Mutations in a minibinder against an HTH arsR-type protein

The target was the HTH arsR-type domain-containing protein from Formimonas warabiya.

Target sequence: MFASLGNQTRLHVVEFLSRGPASVREIAEGVGIKQSITSQHLAVLQHAGITVCRREGQQHYYSLRGPRIVQILQLAEEFYELNRENLNHLWEGESE

Starting binder sequence: HVTKRKVDRSYNEVMSVAAETKAVARKIAAAKPGSKLDKRLQAKSVRLYFKFMRKVEIYIDLAVQRARYVSAVAAAGGEPNDNNN

Here is the predicted structure of the unmutated complex.
Amino acid sequence: MFASLGNQTRLHVVEFLSRGPASVREIAEGVGIKQSITSQHLAVLQHAGITVCRREGQQHYYSLRGPRIVQILQLAEEFYELNRENLNHLWEGESE
Amino acid sequence: HVTKRKVDRSYNEVMSVAAETKAVARKIAAAKPGSKLDKRLQAKSVRLYFKFMRKVEIYIDLAVQRARYVSAVAAAGGEPNDNNN
Repeated sequence: MFASLGNQTRLHVVEFLSRGPASVREIAEGVGIKQSITSQHLAVLQHAGITVCRREGQQHYYSLRGPRIVQILQLAEEFYELNRENLNHLWEGESE
Repeated sequence: HVTKRKVDRSYNEVMSVAAETKAVARKIAAAKPGSKLDKRLQAKSVRLYFKFMRKVEIYIDLAVQRARYVSAVAAAGGEPNDNNN
């Protein structure tokens, strides 16, 4: 959904986490960026109180924190669904 | 530096676009499917979606910048300066 937004990688990381807790590897793979870059974004987001990290065994899992960002991403999902057909045509580069 | 007020204002702008998008959605629900009005409202809804997402990005960036400023001030033993911004 956000992969084509260019320099909006941090937004893409936040959007990925709206689907649930994830490790650095899972986020990096889902967003399509290096783990080192993912870790940098997560550290910044955690410091800002947007994410929280929880250790589970040998893995560190990140999830969204804070009522504002959770509310905003719920709205983003709602508005994407309102526009799904039109956005799919736009992203697909409707030919003909 | 980014003040708390600037972050709050950015959040309010996000929520304002969200409210406008919901209003357009209600108008779409009341419009005759396929009508000229329906098509115009659908186009506006798409434009509002992109506007909303741009405002969200701005909000996240401001929140991050604010947190960095607050952390830097705390490390220096001070408190943030948010007077009338």

All structures and effects on binding described here were predicted rather than measured, and they may be mistaken.

The first variant carried Y49F, in the binder's second helix, where Tyr49 lay against the target's Phe79, Tyr80 and Leu87. Its predicted interface was about as good as that of the starting design, which remained the current lead. Phe49 kept the same three partners, suggesting that the aromatic ring did the packing and the hydroxyl added little.

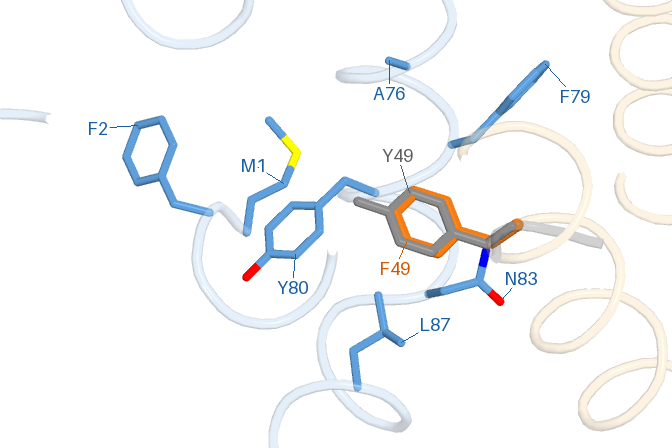
Y49F is shown with the old side chain in gray, the new one in orange, and target residues including Phe79, Tyr80 and Leu87 in blue. In every panel, a dashed line is a polar contact in that particular model; the text counts only contacts that most of the models share.

E20Q removed the charge from Glu20, a residue in the binder's first helix with no consistent target contact. Once it was made, the binder was expected to grip the target about as tightly as before, and the mutation was not kept. Gln20 found no partner either, so the position was probably too far from the target to matter.

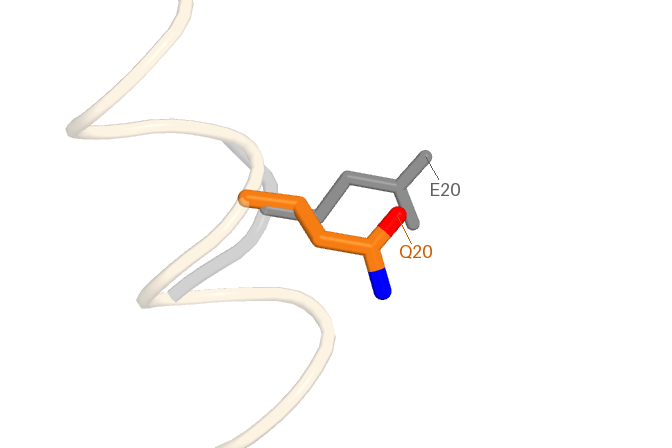
E20Q is shown with no target residue near enough to be drawn.

R68M replaced the binder's Arg68, which sat in the second helix near another positive charge, the target's Arg10. It yielded a binder that was predicted to hold on just as firmly as the current lead, and it was set aside. Met68 only grazed the target's Val44, and the binder's Met53 lost its contact with the target's Phe2. Any relief from charge repulsion may have been small, or offset by the lost packing.

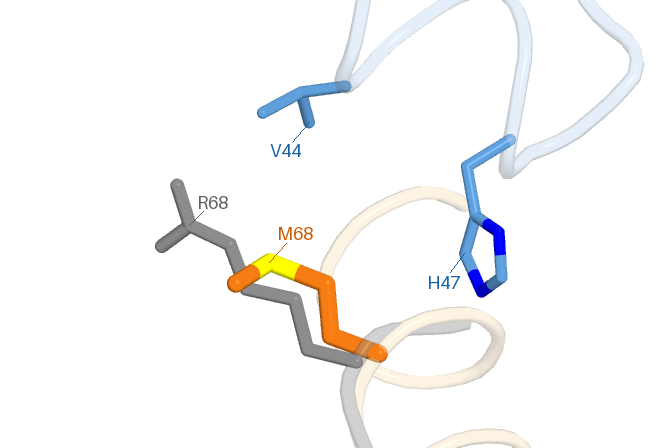
R68M is shown beside the target's Val44 and His47.

F50Y added a hydroxyl to Phe50, a second-helix residue that rested on the target's Leu87 and Leu90. In the prediction the change seemed to do nothing, so Phe50 stayed. Tyr50 still met the target's Leu87 but exchanged Leu90 for Phe2, which may have been an even trade between hydrophobic partners.

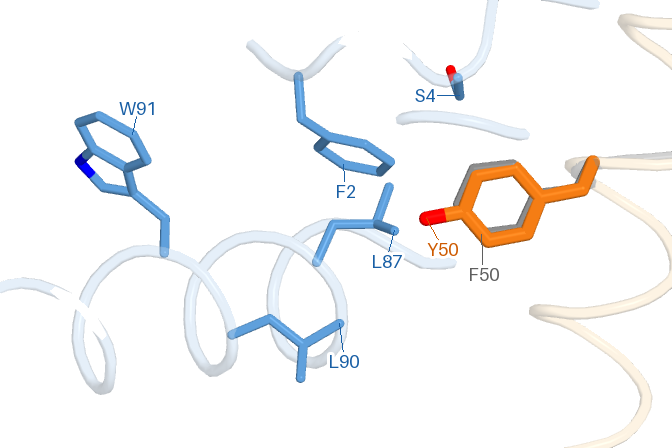
F50Y is shown among target residues including Phe2, Leu87 and Leu90.

Y11F took the hydroxyl off Tyr11 in the first helix, which leaned on the target's Arg68 and Ile72 and hydrogen-bonded to its Gln71. For this variant the computed strength of binding persisted, and the current lead was unchanged. Phe11 kept both packing contacts and gave up the hydrogen bond. That bond was probably worth little, as often happens when water can satisfy the same groups.

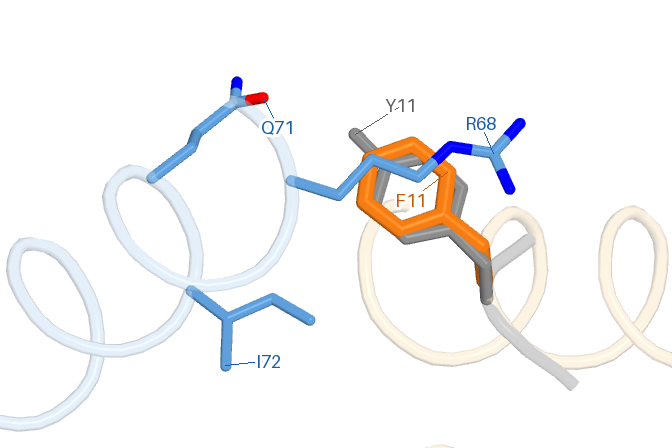
Y11F is shown with the target's Arg68, Gln71 and Ile72.

S71Q lengthened Ser71, late in the second helix, which both touched the target's His47 and formed a hydrogen bond with it. After the mutation, the modelled binder likely bound as before, and the serine was retained. The new glutamine made no lasting contact with the target, so the serine's link to His47 did not appear essential.

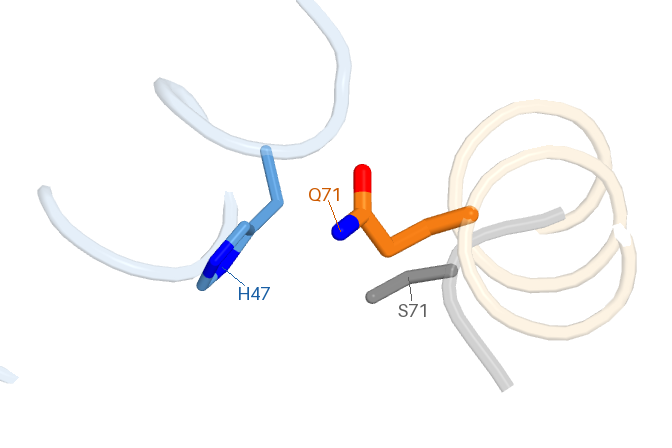
S71Q is shown next to the target's His47.

K22Q neutralized Lys22, which ran alongside the target's Phe79 from the first helix. The modelled interface was likely equal to that of the current lead, and the mutation was dropped. Gln22 lay against the same ring. Both side chains have a nonpolar stem, which plausibly supplied the contact whatever the charge at the tip.

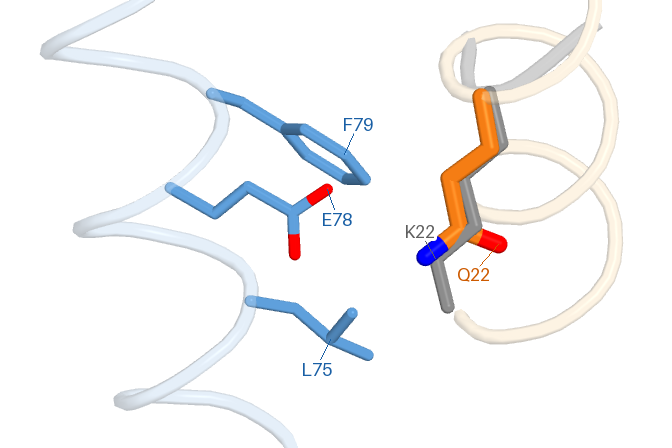
K22Q is shown with the target's Leu75, Glu78 and Phe79.

E57A shortened Glu57 in the second helix, which sat against the target's Gln8 and hydrogen-bonded to it. With alanine there, the binder was predicted to grip about as tightly as the current lead, which stayed in place. Ala57 just reached the target's Leu11, and the binder's Met53 came away from the target's Phe2. The polar contact with Gln8 apparently brought little net benefit.

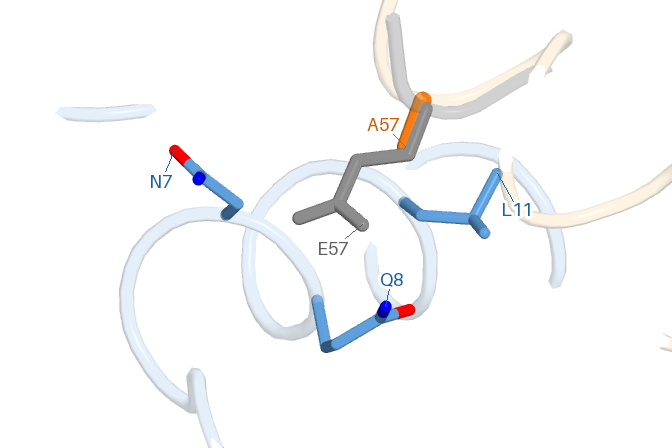
E57A is shown near the target's Asn7, Gln8 and Leu11.

V14I added one carbon to the binder's Val14, a first-helix residue in contact with the target's Ile72. It yielded a binder that was computed to grip the target more firmly, and this variant became the current lead. Ile14 had the same single partner, so no new contact at this position accounted for the gain. The larger side chain may have filled the space beside Ile72 more completely while keeping valine's branched shape.

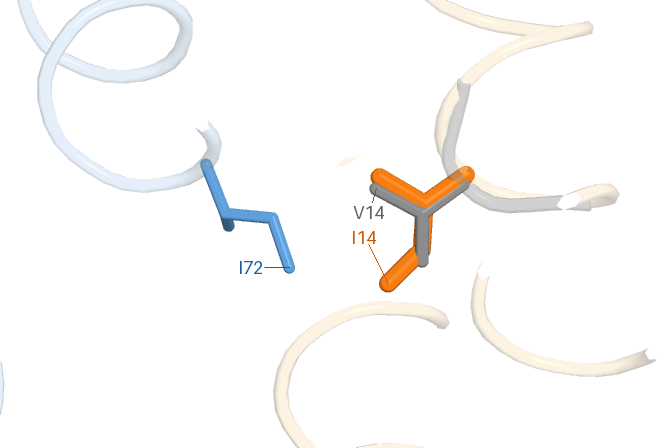
V14I is shown against the target's Ile72.

I60G removed the side chain of Ile60 in the second helix, which in the current lead nestled among the target's Arg10, Leu11, Val14 and Ile69. The change seemed to hurt predicted binding and was not carried forward. The binder took up a different pose, with Gly60 only brushing the target's Met1 and Phe2. The binder's Met53 and Val64 lost their packing against the target's Ala76 and Val44, respectively, and its Ala67 lost a backbone hydrogen bond to the target's His47. Ile60 therefore looked like a hydrophobic anchor that positioned the helix, although glycine's flexibility may also have contributed.

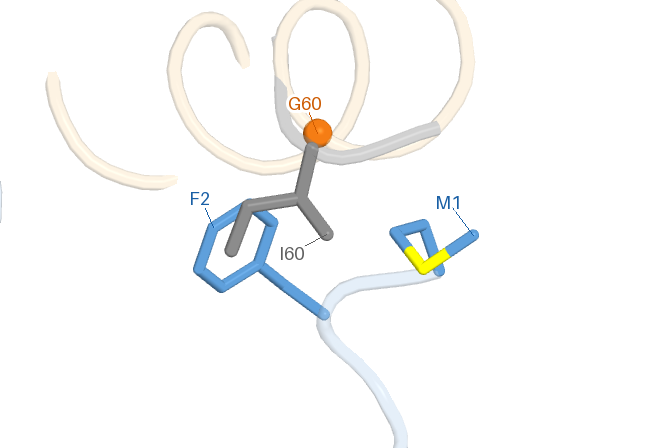
I60G is shown with the target's Met1 and Phe2, with the old binder laid onto the new pose.

A63L enlarged Ala63, a second-helix residue that made only glancing contact with the target's Ala48 and Ile50. For this variant the predicted strength of binding grew, and it became the current lead, now carrying both V14I and A63L. Leu63 settled against Ile50, in a loop of the target, and the binder's Met53 gained contact with the target's Leu11. Leucine probably bridged a gap that alanine was too short to fill, burying more nonpolar surface while still suiting a helix.

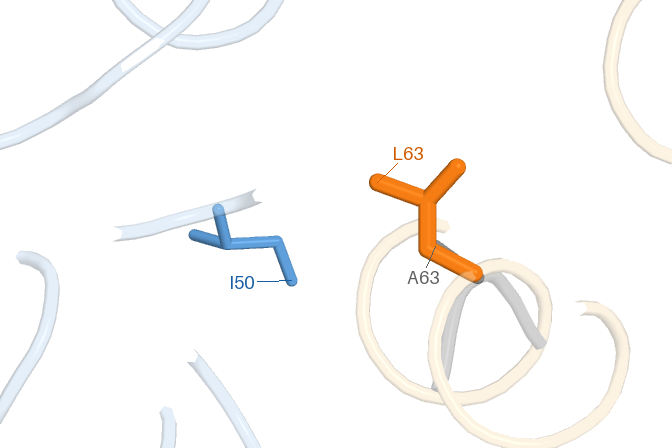
A63L is shown beside the target's Ile50.

V56Q put a polar amide in place of Val56, which pressed on the target's Ile72 from the second helix. After the mutation, the binder was predicted to bind far more loosely, and the variant was discarded. It could not be placed reliably on the target, so its contacts were unknown. A likely explanation was that a longer, polar side chain had been forced into a snug hydrophobic site, where its amide would shed water without finding hydrogen-bond partners.

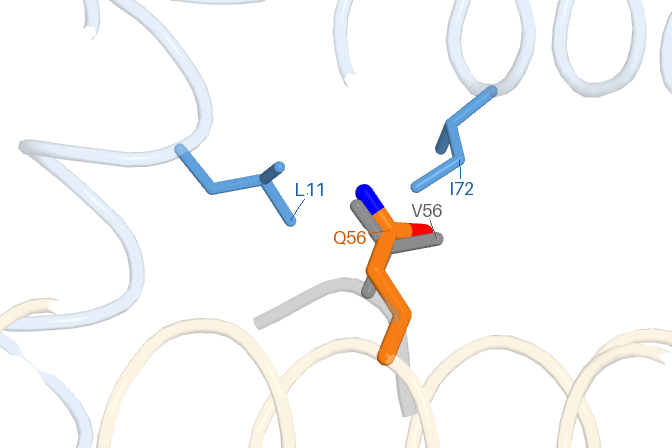
V56Q is shown with the target's Leu11 and Ile72, with the variant laid onto the earlier design's pose.

Q42L replaced Gln42, early in the second helix, which formed a hydrogen bond with the target's Asn86. The computed interface was about as good as that of the current lead, so Gln42 was kept. Leu42 skimmed the target's Asn83 and Asn86, while the binder's Val46 stopped packing against Asn86 and its Phe50 left the target's Leu90. These losses came without an evident cost, which suggested a forgiving end of the interface.

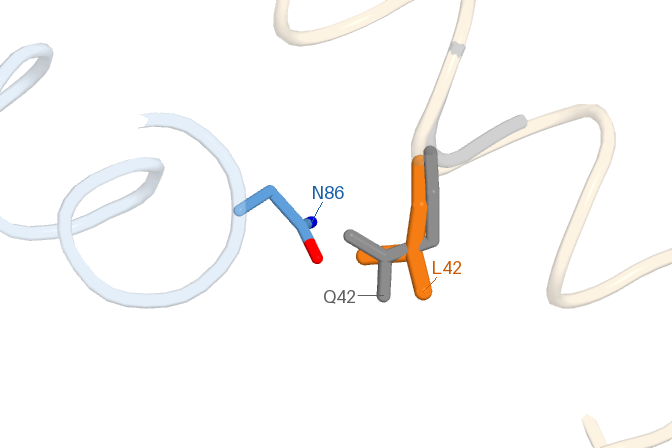
Q42L is shown next to the target's Asn86.

D61E extended Asp61 in the second helix, which in the current lead made only faint contact with the target's Asn7 and Arg10. Once it was made, the binder was expected to hold the target about as tightly as before, and the mutation was not adopted. Glu61 formed a salt bridge with Arg10. The binder's Phe50 and Glu57 also picked up packing with the target's Leu5 and Gln8, respectively, while its Met53 lost the target's Leu11. The cost of dehydrating and ordering two charged side chains may have cancelled what the bridge offered.

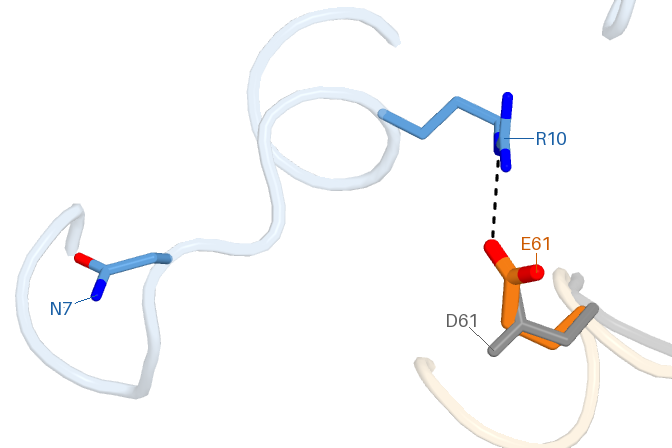
D61E is shown with the target's Asn7 and Arg10.

D8V removed the charge of Asp8 in the first helix, which formed a salt bridge with the target's Arg68. It gave a binder predicted to grip just as firmly as the current lead, and Asp8 stayed. Val8 had no regular partner on the target, though the binder's Glu57 gained packing against the target's Gln8. Losing a salt bridge here mattered as little as gaining one had with D61E, perhaps because water screened both pairs.

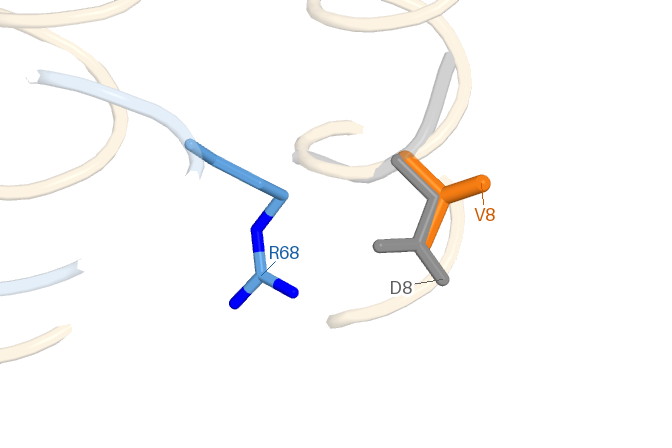
D8V is shown near the target's Arg68.

I14L changed the branching of the binder's Ile14, which lay against the target's Ile72. The change seemed to do nothing to computed binding, and the current lead kept its isoleucine. Leu14 still met Ile72, as the binder's Phe52 now did too, while its Met53 parted from the target's Leu11. Since leucine matched isoleucine and isoleucine had improved on valine, hydrophobic volume probably counted for more than exact shape here.

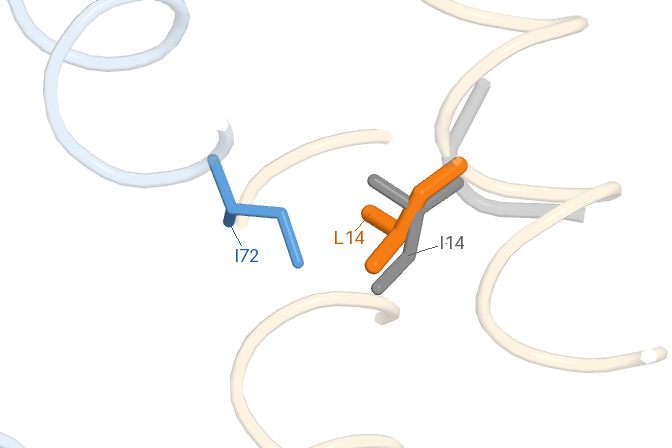
I14L is shown against the target's Ile72.

N81D introduced a negative charge at Asn81, in the binder's C-terminal tail, which had no persistent contact with the target. Afterward the modelled binder likely bound as before, and the mutation was left out. Asp81 also stayed clear of the target. The binder's Glu57 gained packing with the target's Gln8 and its Met53 lost the target's Leu11, but such distant shifts may simply have been variation between predicted structures.

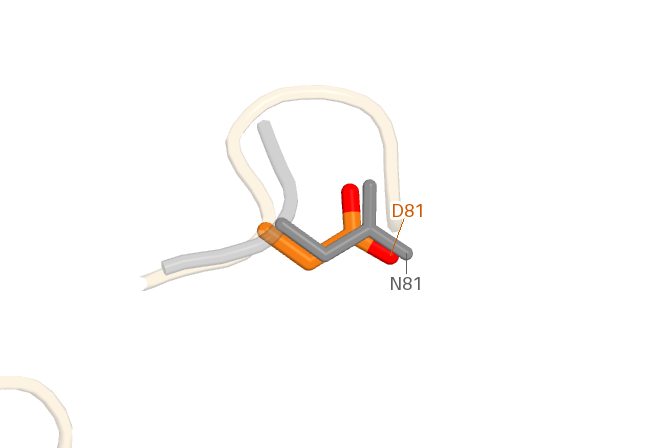
N81D is shown with no target residue close enough to appear.

I60F placed an aromatic ring at the binder's Ile60, which at this point rested on the target's Val14 and Ile69. The predicted interface was far worse than that of the current lead, and Ile60 was retained. Phe60 touched both of those residues and the target's Leu11 as well. Meanwhile the binder's Met53 lost Leu11, and its Arg68 was no longer close to the target's Arg10. The contacts alone did not explain so large a drop, but the rigid ring may have been too bulky to let the helix seat properly. Together with I60G, this pointed to a site suited to a medium-sized aliphatic side chain.

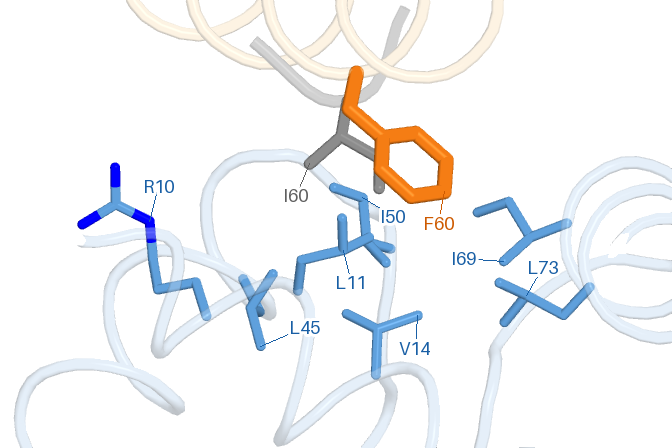
I60F is shown among target residues including Leu11, Val14 and Ile69.

A18D put a carboxylate at Ala18, a first-helix residue that touched the target's Phe79. For this variant the expected strength of binding persisted, and the current lead did not change. Asp18 lay against the target's Leu75 and Phe79. The binder's Phe52 gained contact with the target's Ile72, and its Lys22 lost Phe79. A charge beside hydrophobic residues is often costly, so this one may have remained partly in water.

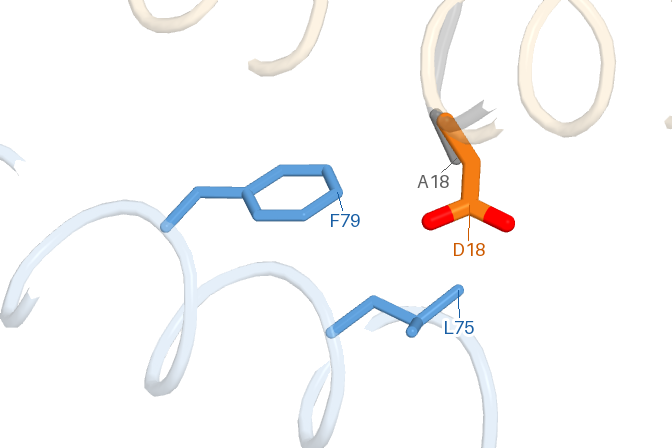
A18D is shown with the target's Leu75 and Phe79.

The best design overall was the starting binder with V14I and A63L. It was predicted to bind far better than the start, and its interface was modelled with confidence.

Final binder sequence: HVTKRKVDRSYNEIMSVAAETKAVARKIAAAKPGSKLDKRLQAKSVRLYFKFMRKVEIYIDLLVQRARYVSAVAAAGGEPNDNNN

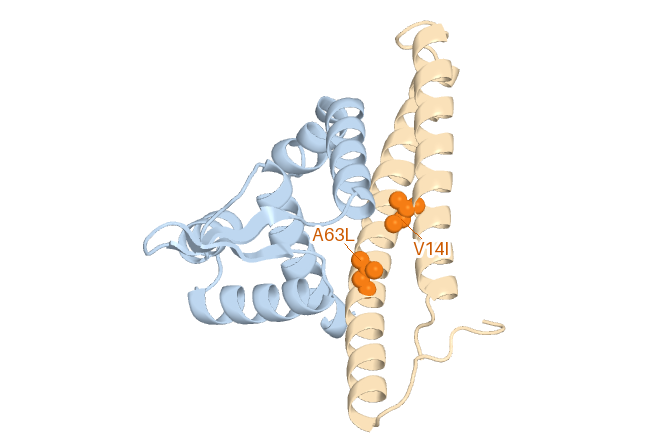
The whole final complex is shown with the target in pale blue, the binder in pale orange, and the side chains changed by V14I and A63L as orange spheres.

The predictions favored a binder that covered the target's hydrophobic surface with aliphatic side chains of well-matched size. The target's Ile72 was a focus, met by the binder's Tyr11, Ile14, Val56 and Tyr59. There, binder position 14 did better with isoleucine than valine, with leucine about equal to isoleucine, and position 56 strongly favored valine over glutamine. Farther along the second helix, the predictions favored isoleucine at position 60, against the target's Val14 and Ile69, and leucine at position 63, long enough to reach the target's Ile50.

Around the target's Phe79 and Leu87, binder positions 49 and 50 accepted either phenylalanine or tyrosine. The binder's Met15, Phe52 and Met53 added further nonpolar packing, though they were never mutated and their importance remained untested. Individual hydrogen bonds and charge pairs at binder positions 8, 11, 42, 57, 61, 68 and 71 made little predicted difference, as did mutations away from the target. What the predictions argued against was disturbing the closely fitted center of the interface, whether with a longer polar side chain at position 56, or with glycine or a bulky aromatic ring at position 60.